# Side-chain changes in a minibinder for a Variovorax Sel1 repeat protein

The target was a Sel1 repeat-containing protein from Variovorax.

Target sequence: MTVRQRLPRSSRRRKATESETLPHVHDGLEPEGGPELRSDAISLEAAIAMTGISKRTLWRRVSDGTIAKHKEDARGRAMLAFAQIVGLIKLELSDEDLHMIVKADSGDANAQADVGGMFFVAGRFDAAVYWFDLAAAQGSADAMQWLGNCHASGLGVPKDDSLAIMWIAKAASLGHPVACQQIQGMRAGCSEP

Starting binder: MSEEELREELREMFEQNFEYLKERVARFGLRSEKERKRVEEALEKIFEDLIELAFAIRVAALR

Co-folded model of the target and the binder:
């Protein structure tokens, strides 16, 4: 639902919280040492997956200074300034969404499955599969079941019935109720002798 | 059992799966009408493709 609703008429005054509204005026003299750049790093691989921009092109933008590179993380991954990646994702993302993406990139399996779902509902199936793969590698049965769906229909990956069955079977082995029913539908001896 | 009867049996088995997937997608609720339609089309494609996959497996087992 787009916000076409009328503005609220009930409040003519708001408490003085205006610090949240940035003026449009830039002097060009603002310091660059803000902590947001340090706290908002994203891995190169996640940036590729979420933007669809090639590794070569992202590195060129790092080399010419349009995207800031951060220090490698503890796992040795190349890290980029997330603030300069966000606009390239081309989705409307809330602050909560951005925090979840950073958390997912840090390795949180629940965040990875949730971010995968976020990209799936946005119709960004290749990005969704990237996050589902990471969550599934950590044992997320929900992510495995979604990977099965994606492979069965070629959403974000080429259609591949063998991989679809494999992921659904893995999710079913962990007790995922949807995957269990899907496997039952595929088994020849389940309902007919 | 005819192939049409088998497809209908599989469709009935998978109908609760389809409703479950729709409910999971609805929880992300950040969608314009256009994006919502795209997701609904993707879910319908998943539903039909999984029925056909299950059907193909069942028919192959009869050979």
């Amino acid at each position: 639902m787009t916000v076409r609703q009328r503005l609220p008429r009930s409040s003519r005054r708001r408490k003085a919280t205006e610090s949240e509204t940035l003026p449009h005026v830039h002097d060009g003299l603002e310091p660059e040492g803000g902590p947001e750049l340090r706290s908002d790093a994203i891995s190169l691989e996640a940036a590729i997956a979420m933007t669809g921009i090639s590794k070569r092109t992202l590195w060129r933008r790092v080399s010419d200074g349009t995207i800031a590179k951060h220090k490698e993380d503890a796992r040795g991954r190349a890290m980029l300034a997330f603030a300069q990646i966000v606009g390239l994702i081309k989705l409307e993302l809330s602050d909560e969404d951005l925090h979840m993406i950073v958390k997912a990139d840090s390795g949180d399996a629940n965040a990875q499955a949730d971010v995968g779902g976020m990209f799936f509902v946005a119709g960004r199936f290749d990005a969704a599969v990237y996050w589902f793969d990471l969550a599934a590698a950590q044992g997320s049965a929900d992510a495995m079941q979604w990977l099965g769906n994606c492979h069965a229909s070629g959403l974000g990956v080429p259609k591949d019935d063998s991989l679809a069955i494999m992921w659904i079977a893995k999710a079913a082995s962990l007790g995922h109720p949807v995957a269990c029913q899907q496997i039952q539908g595929m088994r020849a001896g389940c309902s007919e002798p | 059992m005819s192939e049409e009867e088998l497809r209908e049996e599989l469709r009935e088995m998978f109908e609760q799966n389809f409703e479950y997937l729709k409910e999971r997608v609805a929880r992300f609720g950040l969608r314009s009408e256009k994006e919502r339609k795209r997701v609904e089309e993707a879910l319908e494609k998943i539903f039909e493709d999984l029925i056909e996959l299950a059907f193909a497996i069942r028919v192959a087992a009869l050979r």

All structures and binding outcomes described here were predicted by computation, and none was measured.

## Round 1: R24→E and F28→Y

R24→E and F28→Y, both in the binder's first helix, left predicted binding essentially unchanged. E24 lay against the target's W146 as arginine had, despite the reversed charge, and Y28 covered target G117 and V121 as phenylalanine had. The starting design remained the parent sequence.

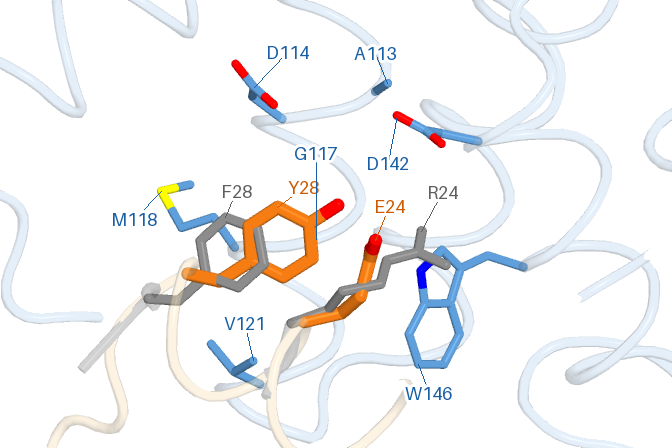
R24→E and F28→Y near target G117, V121 and W146, with old side chains in gray, new ones in orange and target residues in blue. Each close-up shows one of several predicted models, with close polar atoms joined by dashes; only those that persist from model to model count as bonds in the text.

## Round 2: A61→Q

The predicted effect of A61→Q, at the end of the second helix, was neutral. Alanine had only grazed target A188, whereas the longer glutamine hydrogen-bonded to its backbone. The bond brought no evident benefit, and the change was dropped.

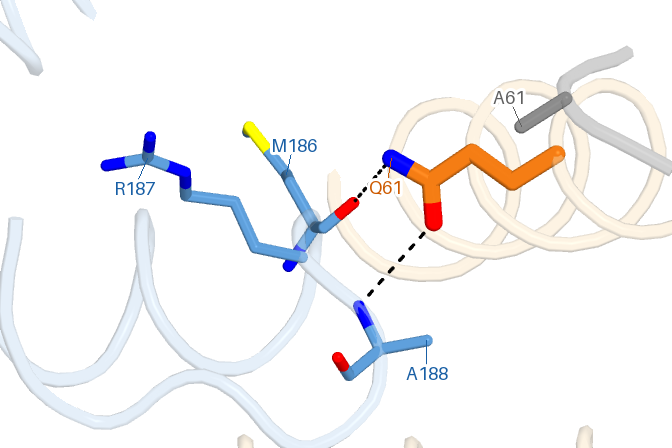
A61→Q beside target M186, R187 and A188.

## Round 3: Q16→N

With Q16→N in the first helix, the binder was predicted to bind about as tightly as before. Both amides merely brushed target Q181, so shortening the side chain probably had little to disturb. Q16 stayed.

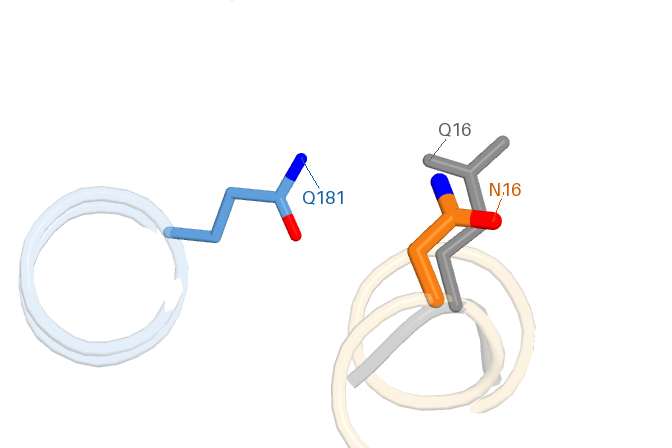
Q16→N next to target Q181.

## Round 4: R38→Y

R38→Y, in the second helix, made no appreciable difference to predicted binding. Tyrosine kept arginine's contact with target G123 but lost its hydrogen bond to the A122 backbone, which thus appeared dispensable. The parent sequence was retained.

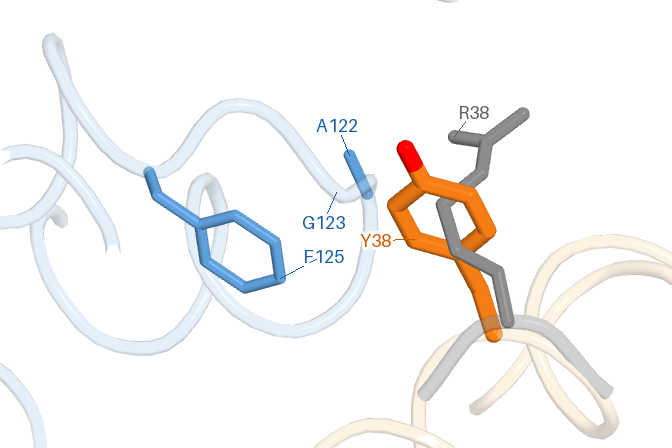
R38→Y near target A122, G123 and F125.

## Round 5: R31→K

Predicted binding held steady with R31→K, in the loop between the binder's helices. Arginine had skimmed target V121, while lysine formed a salt bridge with target D97. Exposed charge pairs compete with water and often yield little, which may have applied here. Lysine was not adopted.

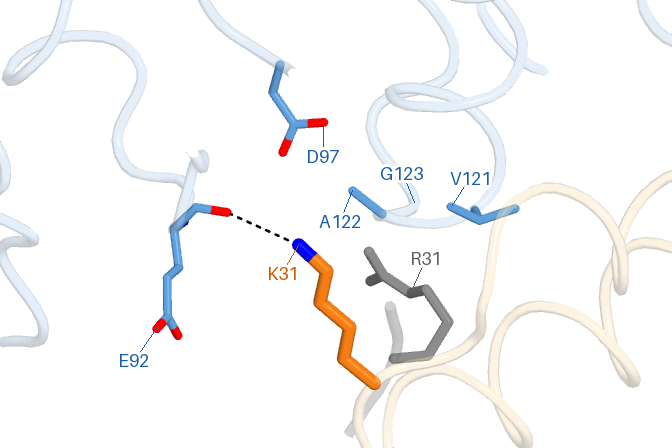
R31→K among target E92, D97 and V121.

## Round 6: R31→L and L53→N

The combination of R31→L and L53→N was predicted to diminish binding sharply. The variant could not be placed reliably on the target, so its contacts were unknown. In the parent sequence, R31 had made only glancing contact, while L53, in the second helix, had rested against target D161, I165 and M186. A small polar amide plausibly suited that largely hydrophobic patch poorly, although the loop change could also have contributed. Both were discarded.

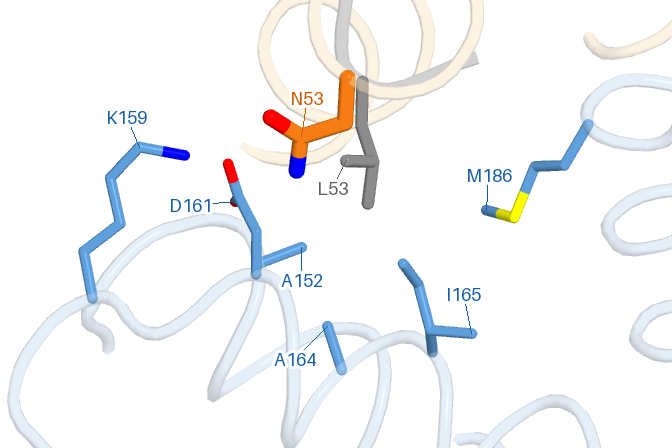
L53→N near target D161, I165 and M186, with the variant overlaid on the earlier design's pose.

## Round 7: V25→T and L53→K

A binder carrying V25→T and L53→K was predicted to bind far more weakly. T25, in the first helix, kept valine's contact with target V121 and added W146. K53 formed a salt bridge with target D161 and still touched I165, but lost M186. The backbone hydrogen bonds from binder K45 and I46 to target S153 also disappeared.

A second polar replacement for L53 had now accompanied a large loss, suggesting that hydrophobic cover mattered more there than charge pairing, though neither was tested alone. The parent sequence stood.

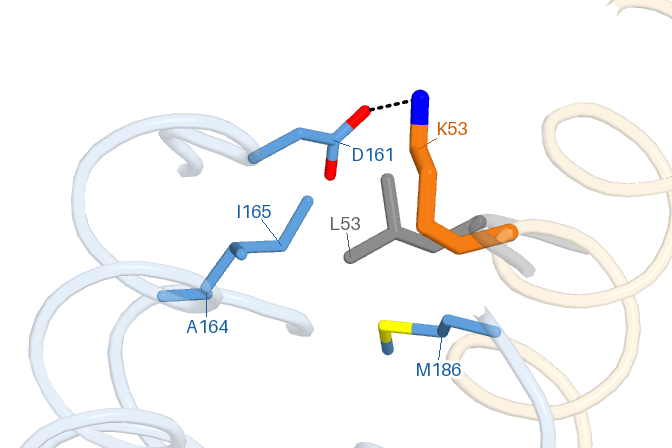
L53→K facing target D161, I165 and M186.

## Round 8: L21→Q

L21→Q, in the first helix, was predicted to boost binding. Leucine had leaned on target W146, whereas glutamine hydrogen-bonded to the adjacent Q145. Binder R24 also gained a hydrogen bond to the backbone of target D142. An amide probably suited the polar groups around the tryptophan better than a pure hydrocarbon did. This variant became the parent sequence.

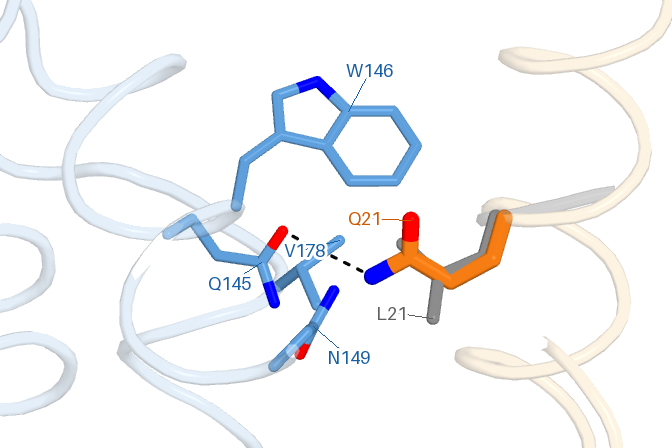
L21→Q beside target Q145, W146 and N149.

## Round 9: R24→Y and A42→V

Together, R24→Y and A42→V had a positive predicted effect. R24 had touched target W146, hydrogen-bonded to D142 and Q145, and formed a salt bridge with D142. Tyrosine gave up those polar links and lay against D142 and W146. In the second helix, A42 had contacted target F125 and L155, while the bulkier valine met F120 and F125.

Binder Q21 meanwhile traded its bond to Q145 for contact with W146. Closer packing against the target's aromatic rings may have outweighed the lost bonds, but the two changes could not be credited separately. Both entered the parent sequence.

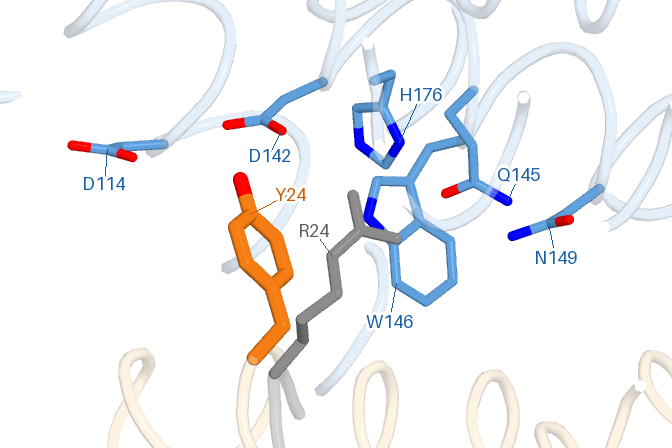
R24→Y near target D142, Q145 and W146.

## Round 10: I46→H

On its own, I46→H in the second helix was predicted to diminish binding greatly. Isoleucine had spanned target F120, N149 and L155. Histidine hydrogen-bonded to N149 but lost both hydrophobic partners, and binder K45 and L50 no longer rested on target S153 and A152, respectively. A flat, polar ring apparently could not replace a branched hydrocarbon here, so I46 was kept.

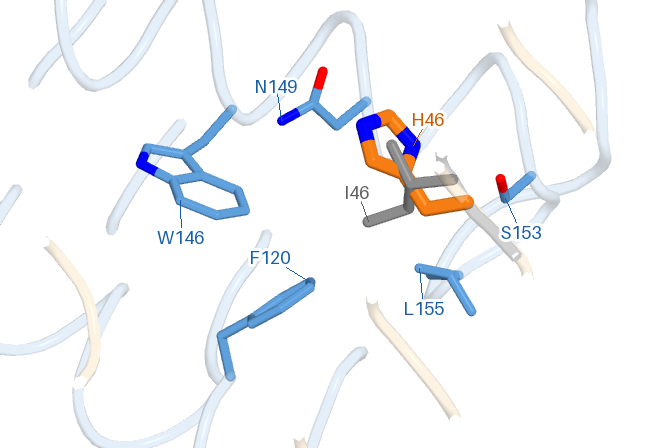
I46→H among target F120, N149 and L155.

## Round 11: E40→D and A61→Q

Pairing E40→D with A61→Q left predicted binding where it was. Neither acid at position 40, in the second helix, made lasting contact with the target. Q61 again reached the backbone of target A188, where alanine had no steady contact, and again no gain followed. Neither change was retained.

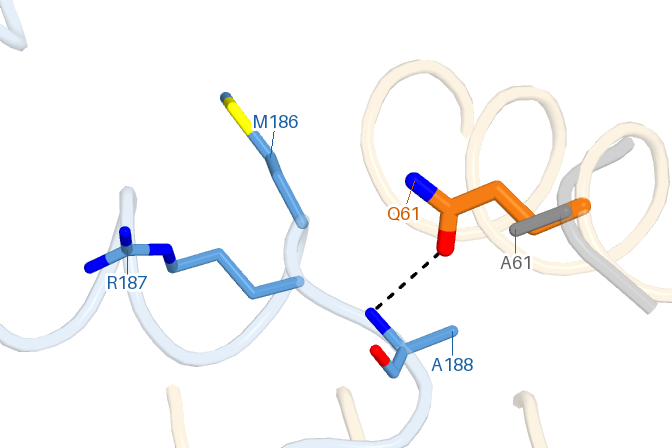
A61→Q alongside target M186, R187 and A188.

## Round 12: M13→H and L53→I

The variant with M13→H and L53→I was predicted to bind about as tightly as the parent sequence. M13, in the first helix, had touched target Q184; histidine kept that contact and added backbone hydrogen bonds with Q181 and G185. I53 preserved leucine's contacts with target D161, I165 and M186 and added A152. This tolerance fitted the inference that position 53 needed an aliphatic side chain. The parent sequence did not change.

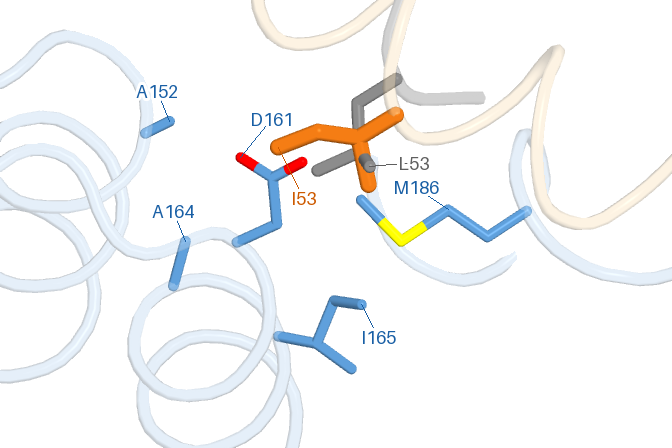
L53→I against target A152, D161, I165 and M186.

## Round 13: D49→S and A61→S

D49→S and A61→S, both in the second helix, had a negligible predicted effect. Serine 49 hydrogen-bonded to target S153 as aspartate had, suggesting that the negative charge was unnecessary. S61, like alanine, found no stable partner. The pair was set aside.

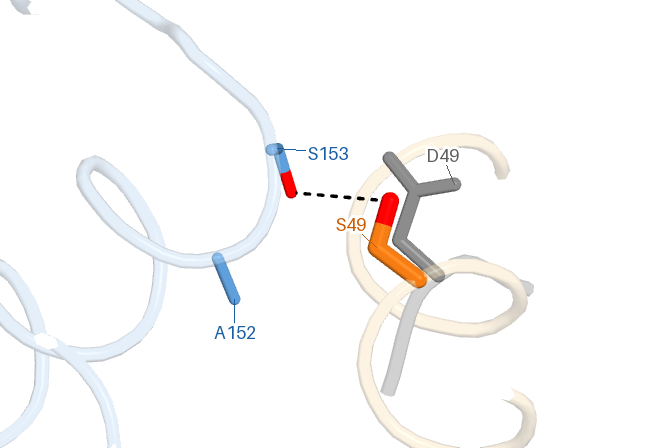
D49→S beside target A152 and S153.

## Round 14: Y20→L

Y20→L, in the first helix, was predicted neither to boost nor to diminish binding. Tyrosine had covered target P177 and V178, while leucine reached only V178. The ring seemed inessential, but Y20 stayed in the parent sequence.

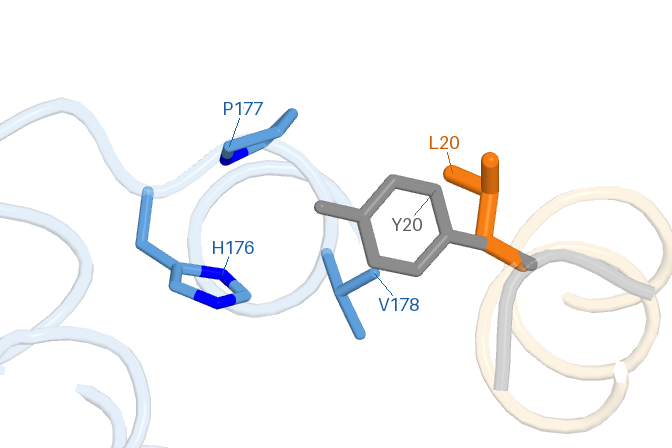
Y20→L near target P177 and V178.

## Round 15: L10→Q and F28→R

For L10→Q with F28→R, both in the first helix, the predicted effect was strongly negative. L10 had sat against target G185, which glutamine scarcely reached. R28 kept phenylalanine's contacts with target D114, G117 and V121 and formed a salt bridge with D114, but lost M118. Binder R58 also lost its hydrogen bond to the G185 backbone.

Glycines leave flat patches on a helix that nonpolar side chains can cover, and either change may have spoiled such a fit. Both were rejected.

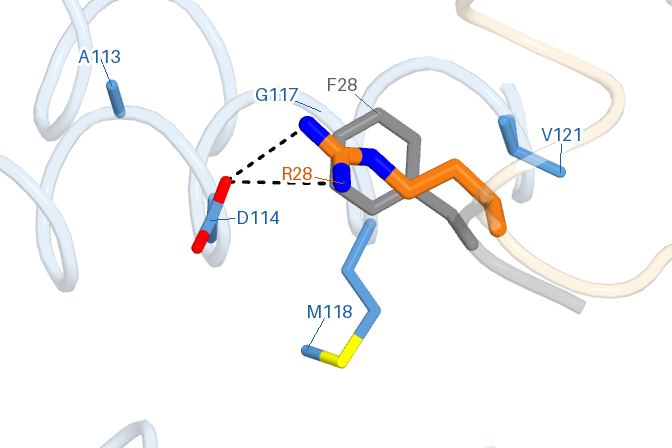
F28→R over target D114, G117, M118 and V121.

## Round 16: L30→Y and A61→S

With L30→Y and A61→S, the binder was predicted to bind more tightly. In the binder's loop, L30 had only grazed target V121, whereas the larger tyrosine settled against it. S61 brushed target C190, where alanine had lacked a steady contact. Elsewhere, binder L43 gained contact with target F120, and binder V25 lost V121.

Better cover of V121 was a plausible explanation, since A61→S had been part of a neutral pair earlier, but tyrosine was never tested alone. Both changes were carried forward.

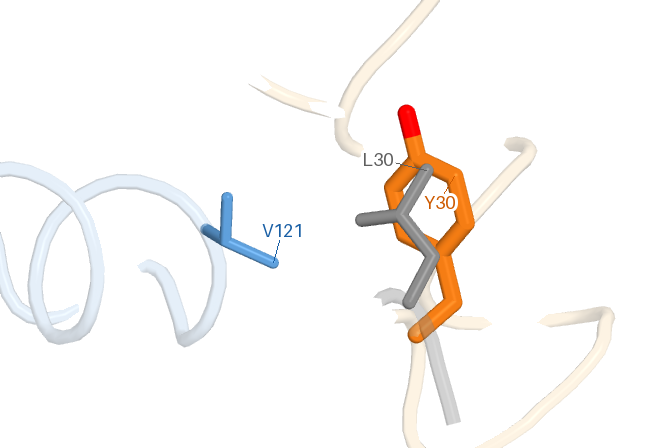
L30→Y next to target V121.

## Round 17: E3→K

E3→K, near the start of the first helix, did not noticeably shift predicted binding. Neither side chain engaged the target, which probably explained why the charge reversal was tolerated. E3 was kept.

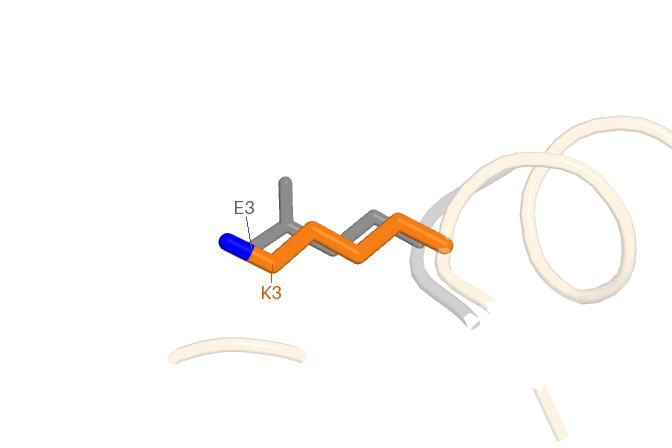
E3→K, with no target residue near enough to be shown.

## The final design

The best design came from round 16. It carried L21→Q, R24→Y, L30→Y, A42→V and A61→S, had a confidently modelled interface, and was predicted to bind far more tightly than the starting design.

Final binder: MSEEELREELREMFEQNFEYQKEYVARFGYRSEKERKRVEEVLEKIFEDLIELAFAIRVASLR

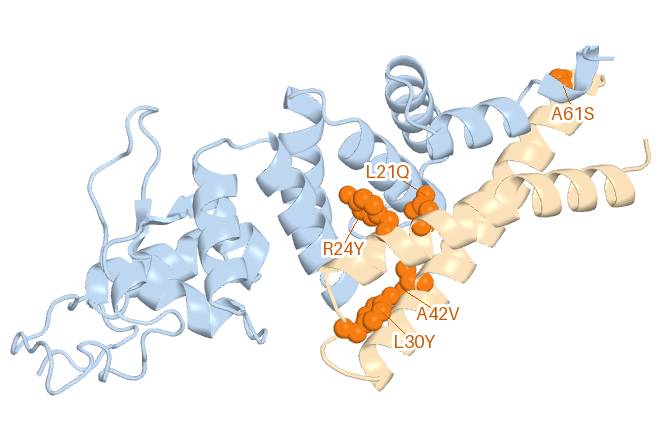
The final complex, with the target in pale blue, the binder in pale orange and the side chains that differ from the start as orange spheres.

## What the predictions favored at this target

The predictions favored aliphatic side chains along the binder's second helix. The clearest case was I46 against target F120 and L155. Leucine or isoleucine at 53 suited target I165 and M186, and V42 against F120 and F125 belonged to a favorable pair.

In the first helix and loop, the favored arrangement placed aromatic rings at 24, 28 and 30, over target W146, G117 and V121, with L10 against target G185. The evidence for these came from paired changes. The only gain traced to a single change was glutamine at 21, which in the final model both hydrogen-bonded to target Q145 and touched W146.

The predictions argued against histidine at 46 and, less directly, against asparagine or lysine at 53 and the combination of Q10 with R28. New hydrogen bonds or salt bridges did not rescue variants that lost hydrophobic contacts at 28, 46 or 53, and those added at the margins, from 31 or 61, brought no clear predicted gain.